Target, a 4Fe-4S dicluster domain-containing protein from Desulfovibrionaceae: MSSTQLLPPGAGDKKRFLQNCIHCGKCVEACRFDALKITEGLNPMTAGTPYIDPEKAPCFLCMHCGPACPTGAISAIEQKDADMGAAFLDKNQCFTYLGAVICRTCFEKCPMRNTAIVLENGYLPVITDQCVGCGVCAYVCPRHAITLIPRERIHEKVRSEA

Starting design, a 74-residue minibinder: VSKKYMRLFKRYYARLKKRFGVDIYEVAEYYIKNNLKLSKKELREYIKRRYPNVSEKIIDAVVSNLKRFKKYFQ

Here is the predicted structure of the unmutated complex.
């Protein structure tokens, strides 16, 4: 079971999203980066649902999917309010933290650079609590040093620990 | 498609009718009954007549993607 599929930015809670999605595909037509895919198959309960697989095509936070949604299943929101998940950098894998080379690819490709990723001391990438979990940094990292955890798994973990 | 899935499918769109004013399953059934030959304009007119409270944005979304249902009615 692939664990790294995301809902569109502005979809929010999965239960609420599924109660309001009419499977129309307008969000896919609006996506400028071809990040949104439609679930296919013969199962009428799941076919037509949008998803993102950031390992194949991450969300670059163009935010066009919300305005295109006819039901409000995907809300029209700002980038900072997207809650898609969280990204975590493993310093034991990162070229820059290992001292091998100065690499800032995650910072330079981040749609929210200087907010979600900052450069400590001018060169060390730091993922902040402003990260919304779009998956770009994980996709572009040449060392695969960045792990993405989807919103559903973050909130599921919090409930089980409470 | 199994009878269980068809019942769940109909129930899902019946709930959406309550929220959004159109039963998309019923519209798809009408389209397929007419051998997929209805124009976008004819489908819009059907939906407006049968479901007078549905928003134009939802009508446009429904008619643009209705062919995806034909595999369920085969």
């Amino acid at each position: 079971m692939s664990s790294t599929q995301l809902l569109p930015p502005g979809a929010g809670d999965k239960k609420r999203f599924l109660q309001n999605c009419i499977h129309c595909g307008k969000c896919v037509e609006a996506c400028r980066f071809d990040a949104l895919k439609i679930t296919e198959g013969l199962n009428p309960m799941t076919a037509g649902t949008p998803y993102i697989d950031p390992e194949k095509a991450p969300c670059f936070l163009c935010m066009h999917c919300g305005p295109a949604c006819p039901t409000g299943a995907i809300s029209a929101i700002e980038q900072k309010d997207a809650d898609m998940g969280a990204a975590f950098l493993d310093k034991n894998q990162c070229f820059t933290y290992l001292g091998a080379v100065i690499c800032r690819t995650c910072f330079e490709k981040c749609p929210m650079r200087n907010t979600a990723i900052v450069l400590e001391n001018g060169y060390l990438p730091v993922i902040t609590d402003q990260c919304v979990g779009c998956g770009v940094c994980a996709y572009v990292c040449p060392r695969h040093a960045i792990t993405l955890i989807p919103r559903e798994r973050i909130h599921e973990k919090v409930r089980s620990e409470a | 498609v199994s009878k269980k899935y068809m019942r769940l499918f109909k129930r899902y769109y019946a709930r959406l009718k309550k929220r959004f004013g159109v039963d998309i399953y019923e519209v798809a059934e009408y389209y397929i009954k007419n051998n997929l030959k209805l124009s976008k304009k004819e489908l819009r007119e059907y939906i407006k007549r049968r479901y007078p409270n549905v928003s134009e944005k939802i009508i446009d979304a429904v008619v643009s993607n209705l062919k995806r249902f034909k595999k369920y009615f085969q």

None of these binders has been made or tested; all structures and binding effects are predictions.

## Mutant 1

Problem: The starting design is the first reference. In its helix 4, R68 lies against target H23 and hydrogen-bonds to its backbone, while K71 grazes target G41. What do R68->M and K71->A do?

Solution: They are predicted to destabilize the complex, and the binder cannot be placed reliably. Methionine's inability to replace the arginine hydrogen bond may contribute.

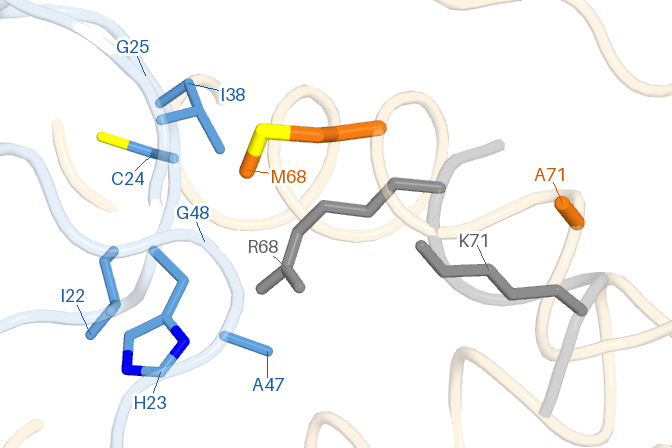
R68->M and K71->A near target H23, C24 and I38, with old side chains gray, new ones orange and target residues blue. The close-ups each come from a single predicted structure, whose polar contacts are dashed; a bond that most other predictions lack is treated as absent in the text.

## Mutant 2

Problem: Binder L16, in helix 1, rests on target N20 and I22, and loop residue R19 brushes target Q19 and N20. How do L16->M and R19->Y fare?

Solution: Strong destabilization is predicted, with no clear binding position. Since no new contacts can be trusted, it is unclear whether the flexible methionine or the bulky tyrosine is responsible.

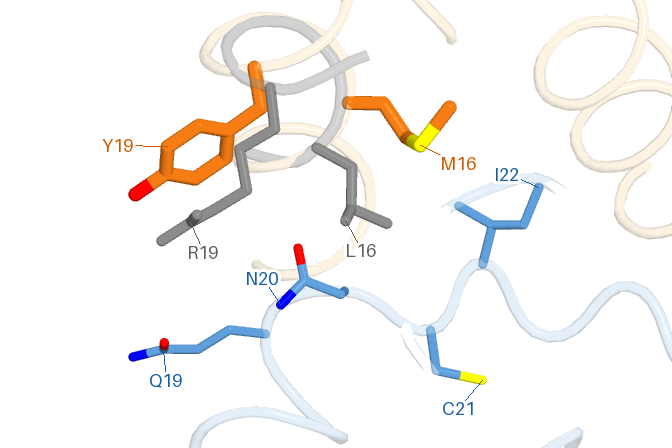
L16->M and R19->Y on the reference pose, beside target Q19, N20 and I22.

## Mutant 3

Problem: In binder helix 4, A61 sits against target C24, K26 and P70, and R68 bonds to the backbone of target H23. What follows from A61->L with R68->K?

Solution: The pair is predicted to destabilize the complex greatly, leaving its arrangement uncertain. Leucine may not fit where a methyl group does, and lysine keeps arginine's charge without its hydrogen-bonding geometry.

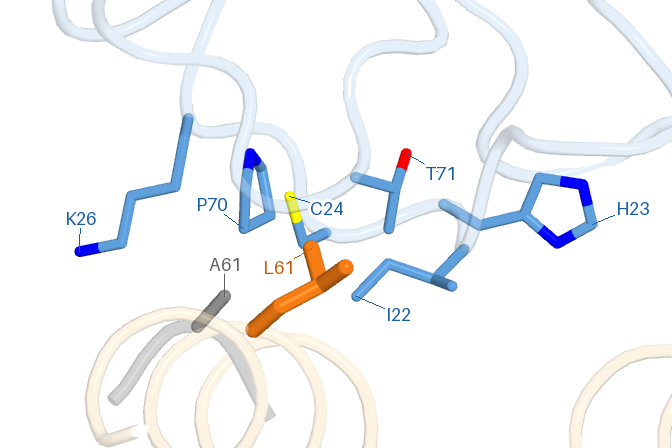
A61->L on the reference pose, among target C24, K26 and P70.

## Mutant 4

Problem: The binder's terminal V1 skims target L42, and Y13 in helix 1 hydrogen-bonds to target H23. What happens with V1->L and Y13->Q?

Solution: The complex is predicted to be sharply destabilized, and no dependable pose emerges. With V1 so peripheral, losing the aromatic ring at position 13 seems the likelier cause.

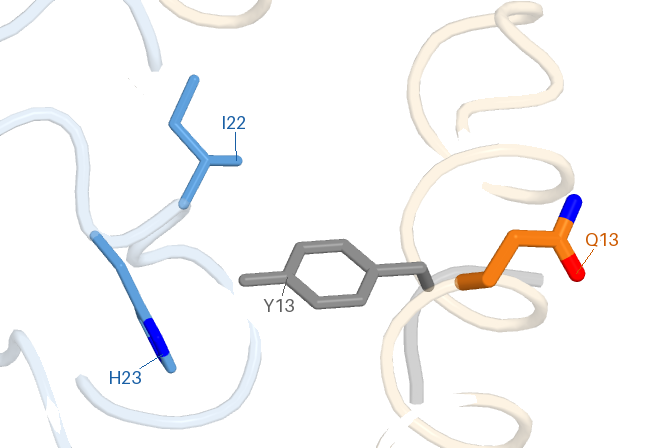
Y13->Q beside target I22 and H23.

## Mutant 5

Problem: Binder I24, in helix 2, touches target I22, while A61 meets target C24, K26 and P70. What is the effect of I24->R with A61->L?

Solution: These swaps are predicted to destabilize the complex severely, with no settled placement. Leucine at 61 is again suspect, but a charge against nonpolar target I22 could also be costly.

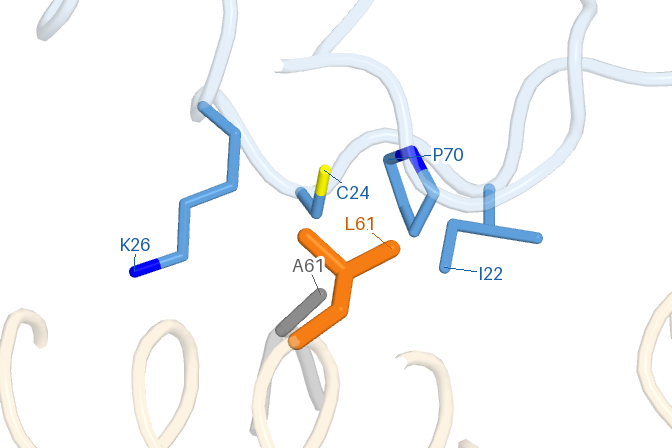
A61->L overlaid on the reference pose, near target I22, C24 and P70.

## Mutant 6

Problem: K57, in binder helix 4, leans on target P70 and bonds to the backbone of target P67 and C69. Binder K71 just reaches target G41. How do K57->E and K71->R compare?

Solution: A large destabilization is predicted, and the pose becomes unreliable. Backbone carbonyl oxygens generally suit a positive neighbor, so reversing the charge at 57 is a plausible cause.

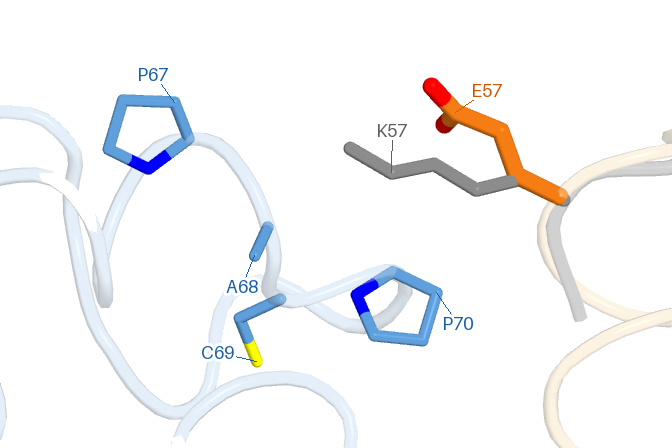
K57->E next to target P67, C69 and P70.

## Mutant 7

Problem: Binder L8, in helix 1, has no consistent target partner, whereas K57 engages target P67, C69 and P70. What about L8->Y with K57->I?

Solution: The mutant is predicted to destabilize the complex heavily and has no well-defined pose. Branched, nonpolar isoleucine may be a poor neighbor for this stretch of backbone, though the added tyrosine cannot be excluded.

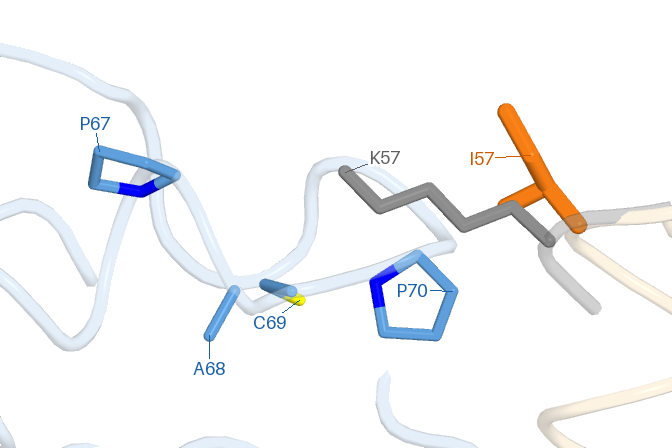
K57->I beside target P67, C69 and P70.

## Mutant 8

Problem: Binder R19 lightly touches target Q19 and N20, and binder I24 contacts target I22. Where do R19->K and I24->Y lead?

Solution: They lead to a strong predicted destabilization and an unresolved binding mode. Lysine preserves the charge, so crowding by tyrosine is a reasonable guess, but neither swap is tested alone.

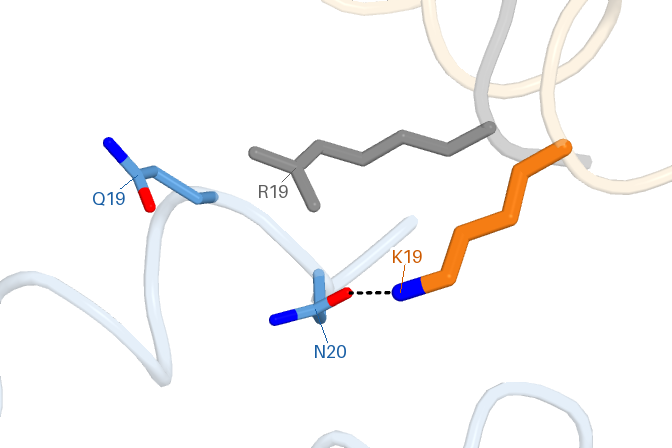
R19->K near target Q19 and N20.

## Mutant 9

Problem: Binder R19 sits at the edge of target Q19 and N20, and Y72 in helix 4 rests on target L42. What comes of R19->G with Y72->F?

Solution: Together they are predicted to destabilize the complex markedly, with no trustworthy placement. Phenylalanine retains a ring for packing, so suspicion falls on glycine loosening the binder's loop.

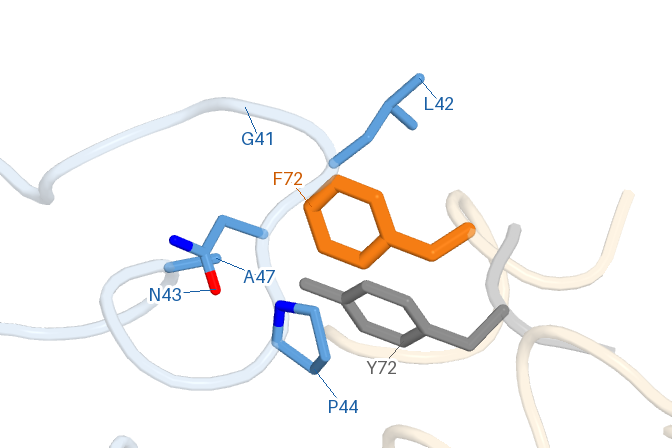
Y72->F on the reference pose, near target G41 and L42.

## Mutant 10

Problem: Y12, in binder helix 1, bonds to the backbone of target L18 and C21 and lies against target H23. Binder Y72 touches target L42. How does the complex respond to Y12->V and Y72->I?

Solution: It is predicted to be greatly destabilized, and the binder's position is uncertain. Valine is short and forms no side-chain hydrogen bonds, so an anchor at position 12 is probably lost.

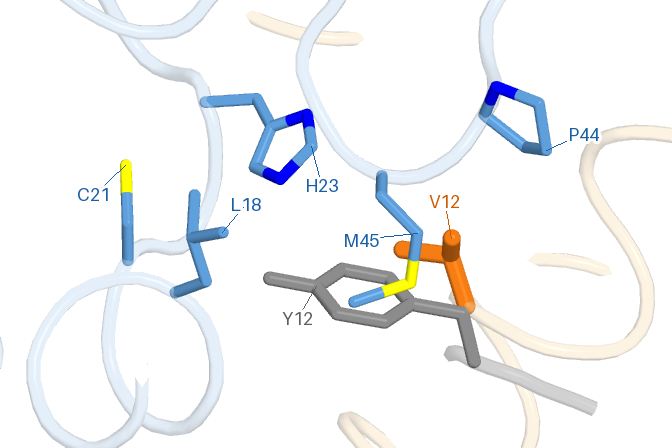
Y12->V among target L18, C21 and H23.

## Mutant 11

Problem: Binder Y13 hydrogen-bonds to target H23, while F69 in helix 4 makes no lasting target contact. What do Y13->F and F69->R change?

Solution: They are predicted to stabilize the complex, and both enter the reference. F13 packs against target H23, while R69 bonds to that histidine and to the backbone of target P44 and A47. Binder S64 and N65 gain contacts along target I22 to C24, although K57 loses its backbone bonds and I58 leaves target T71. The swaps may be complementary, with arginine taking over as the histidine's polar partner.

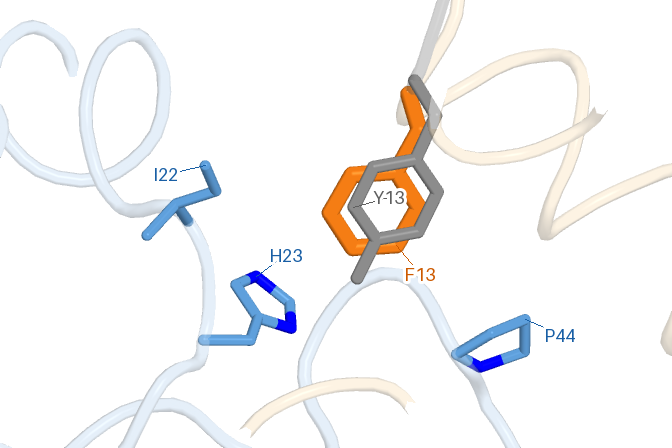
Y13->F beside target I22, H23 and P44.

## Mutant 12

Problem: Binder R69 now bonds to target H23, P44 and A47. Binder Y72 touches target G41 and L42 and bonds to the glycine's backbone. What results from R69->S and Y72->F?

Solution: The prediction is a destabilized complex. S69 has no regular target contact, and F72 keeps only target L42. Serine is probably too short to span arginine's network, though the swaps are not separated.

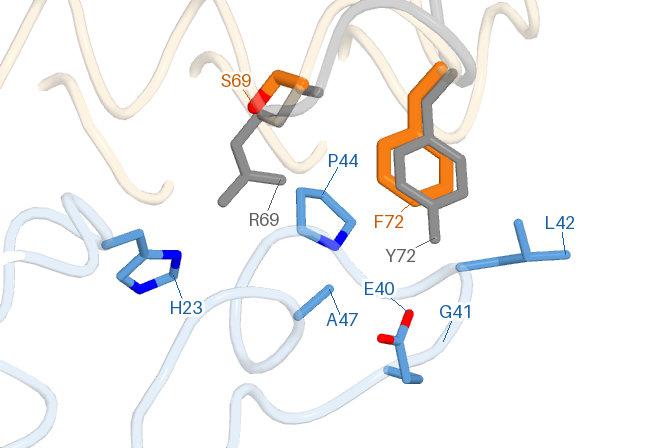
R69->S and Y72->F near target H23, G41, L42 and P44.

## Mutant 13

Problem: In the reference's helix 4, N65 bonds to the backbone of target I22 and touches target H23, while R68 lies on target I38. How do N65->Y and R68->E turn out?

Solution: Severe destabilization is predicted, without a reliable pose. Tyrosine may overcrowd the site of a compact polar residue, and glutamate may be repelled by nearby backbone oxygens.

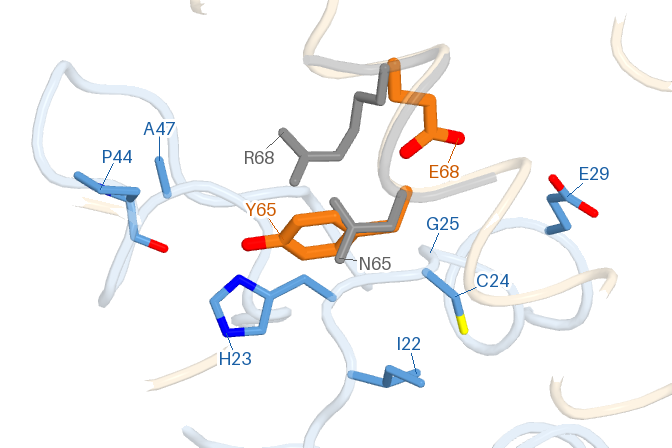
N65->Y and R68->E on the reference pose, near target I22, H23 and C24.

## Mutant 14

Problem: Binder F13 rests on target H23, and binder K71 forms a salt bridge with target E40. What happens after F13->Y and K71->R?

Solution: The swaps are predicted to destabilize the complex. R71 keeps the salt bridge and Y13 regains its bond to target H23, but binder N65 no longer packs against that histidine. The hydroxyl may disturb neighboring contacts more than its hydrogen bond repays.

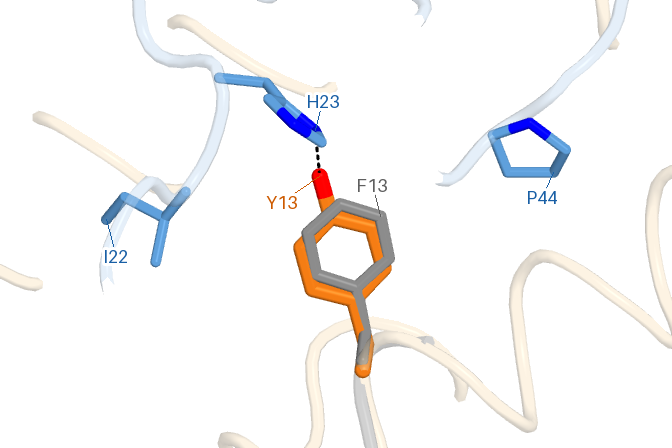
F13->Y next to target I22, H23 and P44.

## Mutant 15

Problem: Binder L16 touches target I22, while Y72 lies against target G41 and L42 and bonds to the G41 backbone. What is the effect of L16->F with Y72->S?

Solution: The pair is predicted to stabilize the complex greatly, making this mutant the reference. F16 covers target N20 as well as I22, and binder L8 and R15 gain packing against target M45 and Q19, respectively. S72 has no consistent target contact, and binder K71 loses its salt bridge. A closer fit along helix 1 may outweigh these losses, but neither swap can be credited alone.

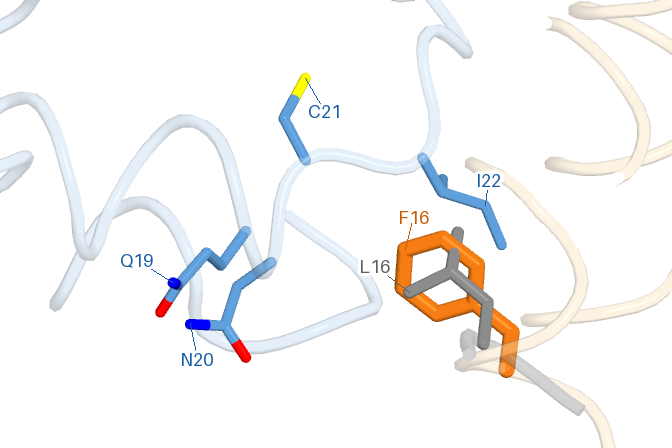
L16->F beside target N20 and I22.

## Mutant 16

Problem: Binder F13 now contacts target I22 and H23, and R68 bonds to the backbone of target H23 and C24. How do F13->Y and R68->F fare?

Solution: The complex is predicted to be destabilized. Y13 adds hydrogen bonds to target I22 and H23, and F68 settles against target I38, A47 and G48. Binder R69 gains packing with target P44, while L8 loses target M45. The new contacts apparently do not compensate for R68's backbone bonds, though the tyrosine may share the blame.

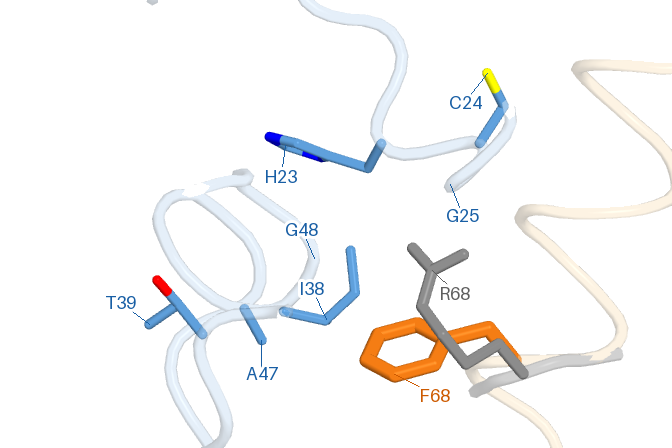
R68->F among target H23, I38, A47 and G48.

## Mutant 17

Problem: The binder's loop residue F20 leans on target T71, and A61 sits against target C24 and P70. What follows from F20->S and A61->I?

Solution: They are predicted to destabilize the complex sharply, leaving no clear pose. As with leucine, extra bulk at 61 may hold helix 4 away from the target, while serine removes a packing ring.

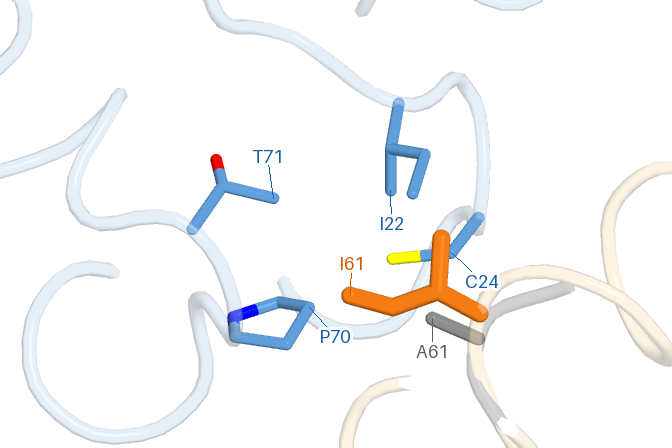
A61->I on the reference pose, near target C24, P70 and T71.

## Mutant 18

Problem: Binder L8 touches target P44 and M45. Binder Y12 bonds to target H23 and the L18 and C21 backbone, and packs against target L18, H23 and M45. What do L8->R and Y12->R do?

Solution: Predicted stability is essentially unchanged, so the reference stays. R12 keeps tyrosine's hydrogen-bond partners and adds the backbone of target M45. R8 retains only target P44, and binder R15 loses its packing with target Q19. Arginine seems long and polar enough to stand in for tyrosine.

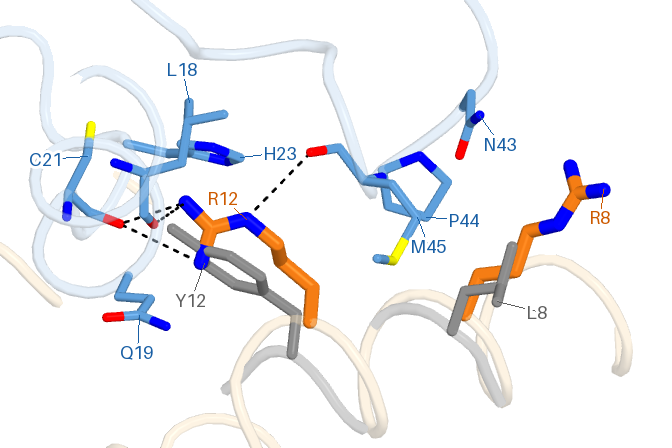
L8->R and Y12->R near target L18, C21, H23 and M45.

## Mutant 19

Problem: Binder Y12 hydrogen-bonds to target L18, C21 and H23, and R19 to target N20 and the T71 backbone. What comes of Y12->L with R19->V?

Solution: A large destabilization is predicted. L12 touches only target M45, V19 has no lasting partner, and binder L8, F9 and R15 lose packing, despite gains at F16 and K57. Shorter nonpolar side chains cannot replace the hydrogen bonds, which probably loosens helix 1.

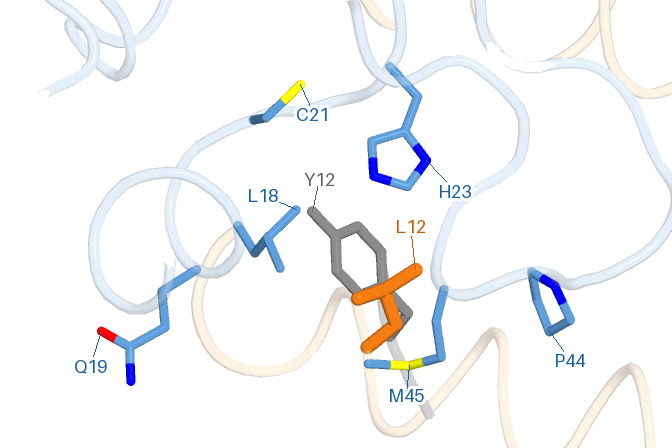
Y12->L among target L18, C21, H23 and M45.

## What this target wants

The best design carries Y13->F, L16->F, F69->R and Y72->S, and is predicted to form a far more stable complex than the start.

Its sequence: VSKKYMRLFKRYFARFKKRFGVDIYEVAEYYIKNNLKLSKKELREYIKRRYPNVSEKIIDAVVSNLKRRKKSFQ

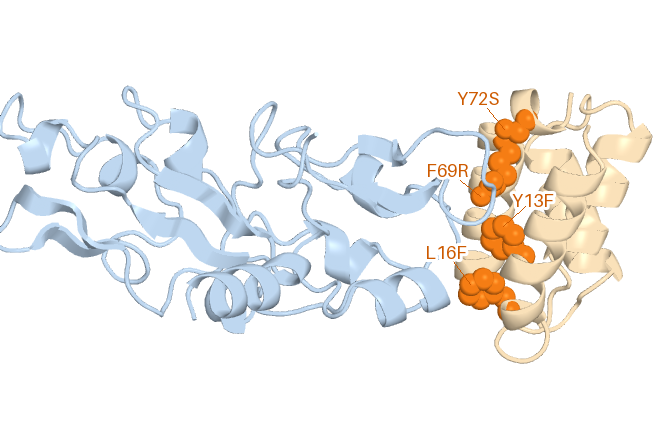
The final complex, with the target pale blue, the binder pale orange and the side chains that differ from the start as orange spheres.

The predictions favor a binder whose helices 1 and 4 hold the target loop around I22, H23 and C24. Because the swaps come in pairs, the preference at each position is an inference. On helix 1, position 12 suits a long hydrogen-bond donor, tyrosine or arginine, while phenylalanines at 13 and 16 cover target N20, I22 and H23. On helix 4, arginines at 68 and 69 reach the target backbone, compact N65 bonds to the same central loop, and small A61 fits against target C24 and P70. The contacts of binder positions 71 and 72 appear dispensable.

The predictions also favor keeping binder R19, F20, I24 and K57, since every mutant that replaces one fares much worse. They argue against bulk at 61 or 65, aliphatic residues at 12, glutamine or tyrosine in place of F13, and giving up either arginine at 68 or 69.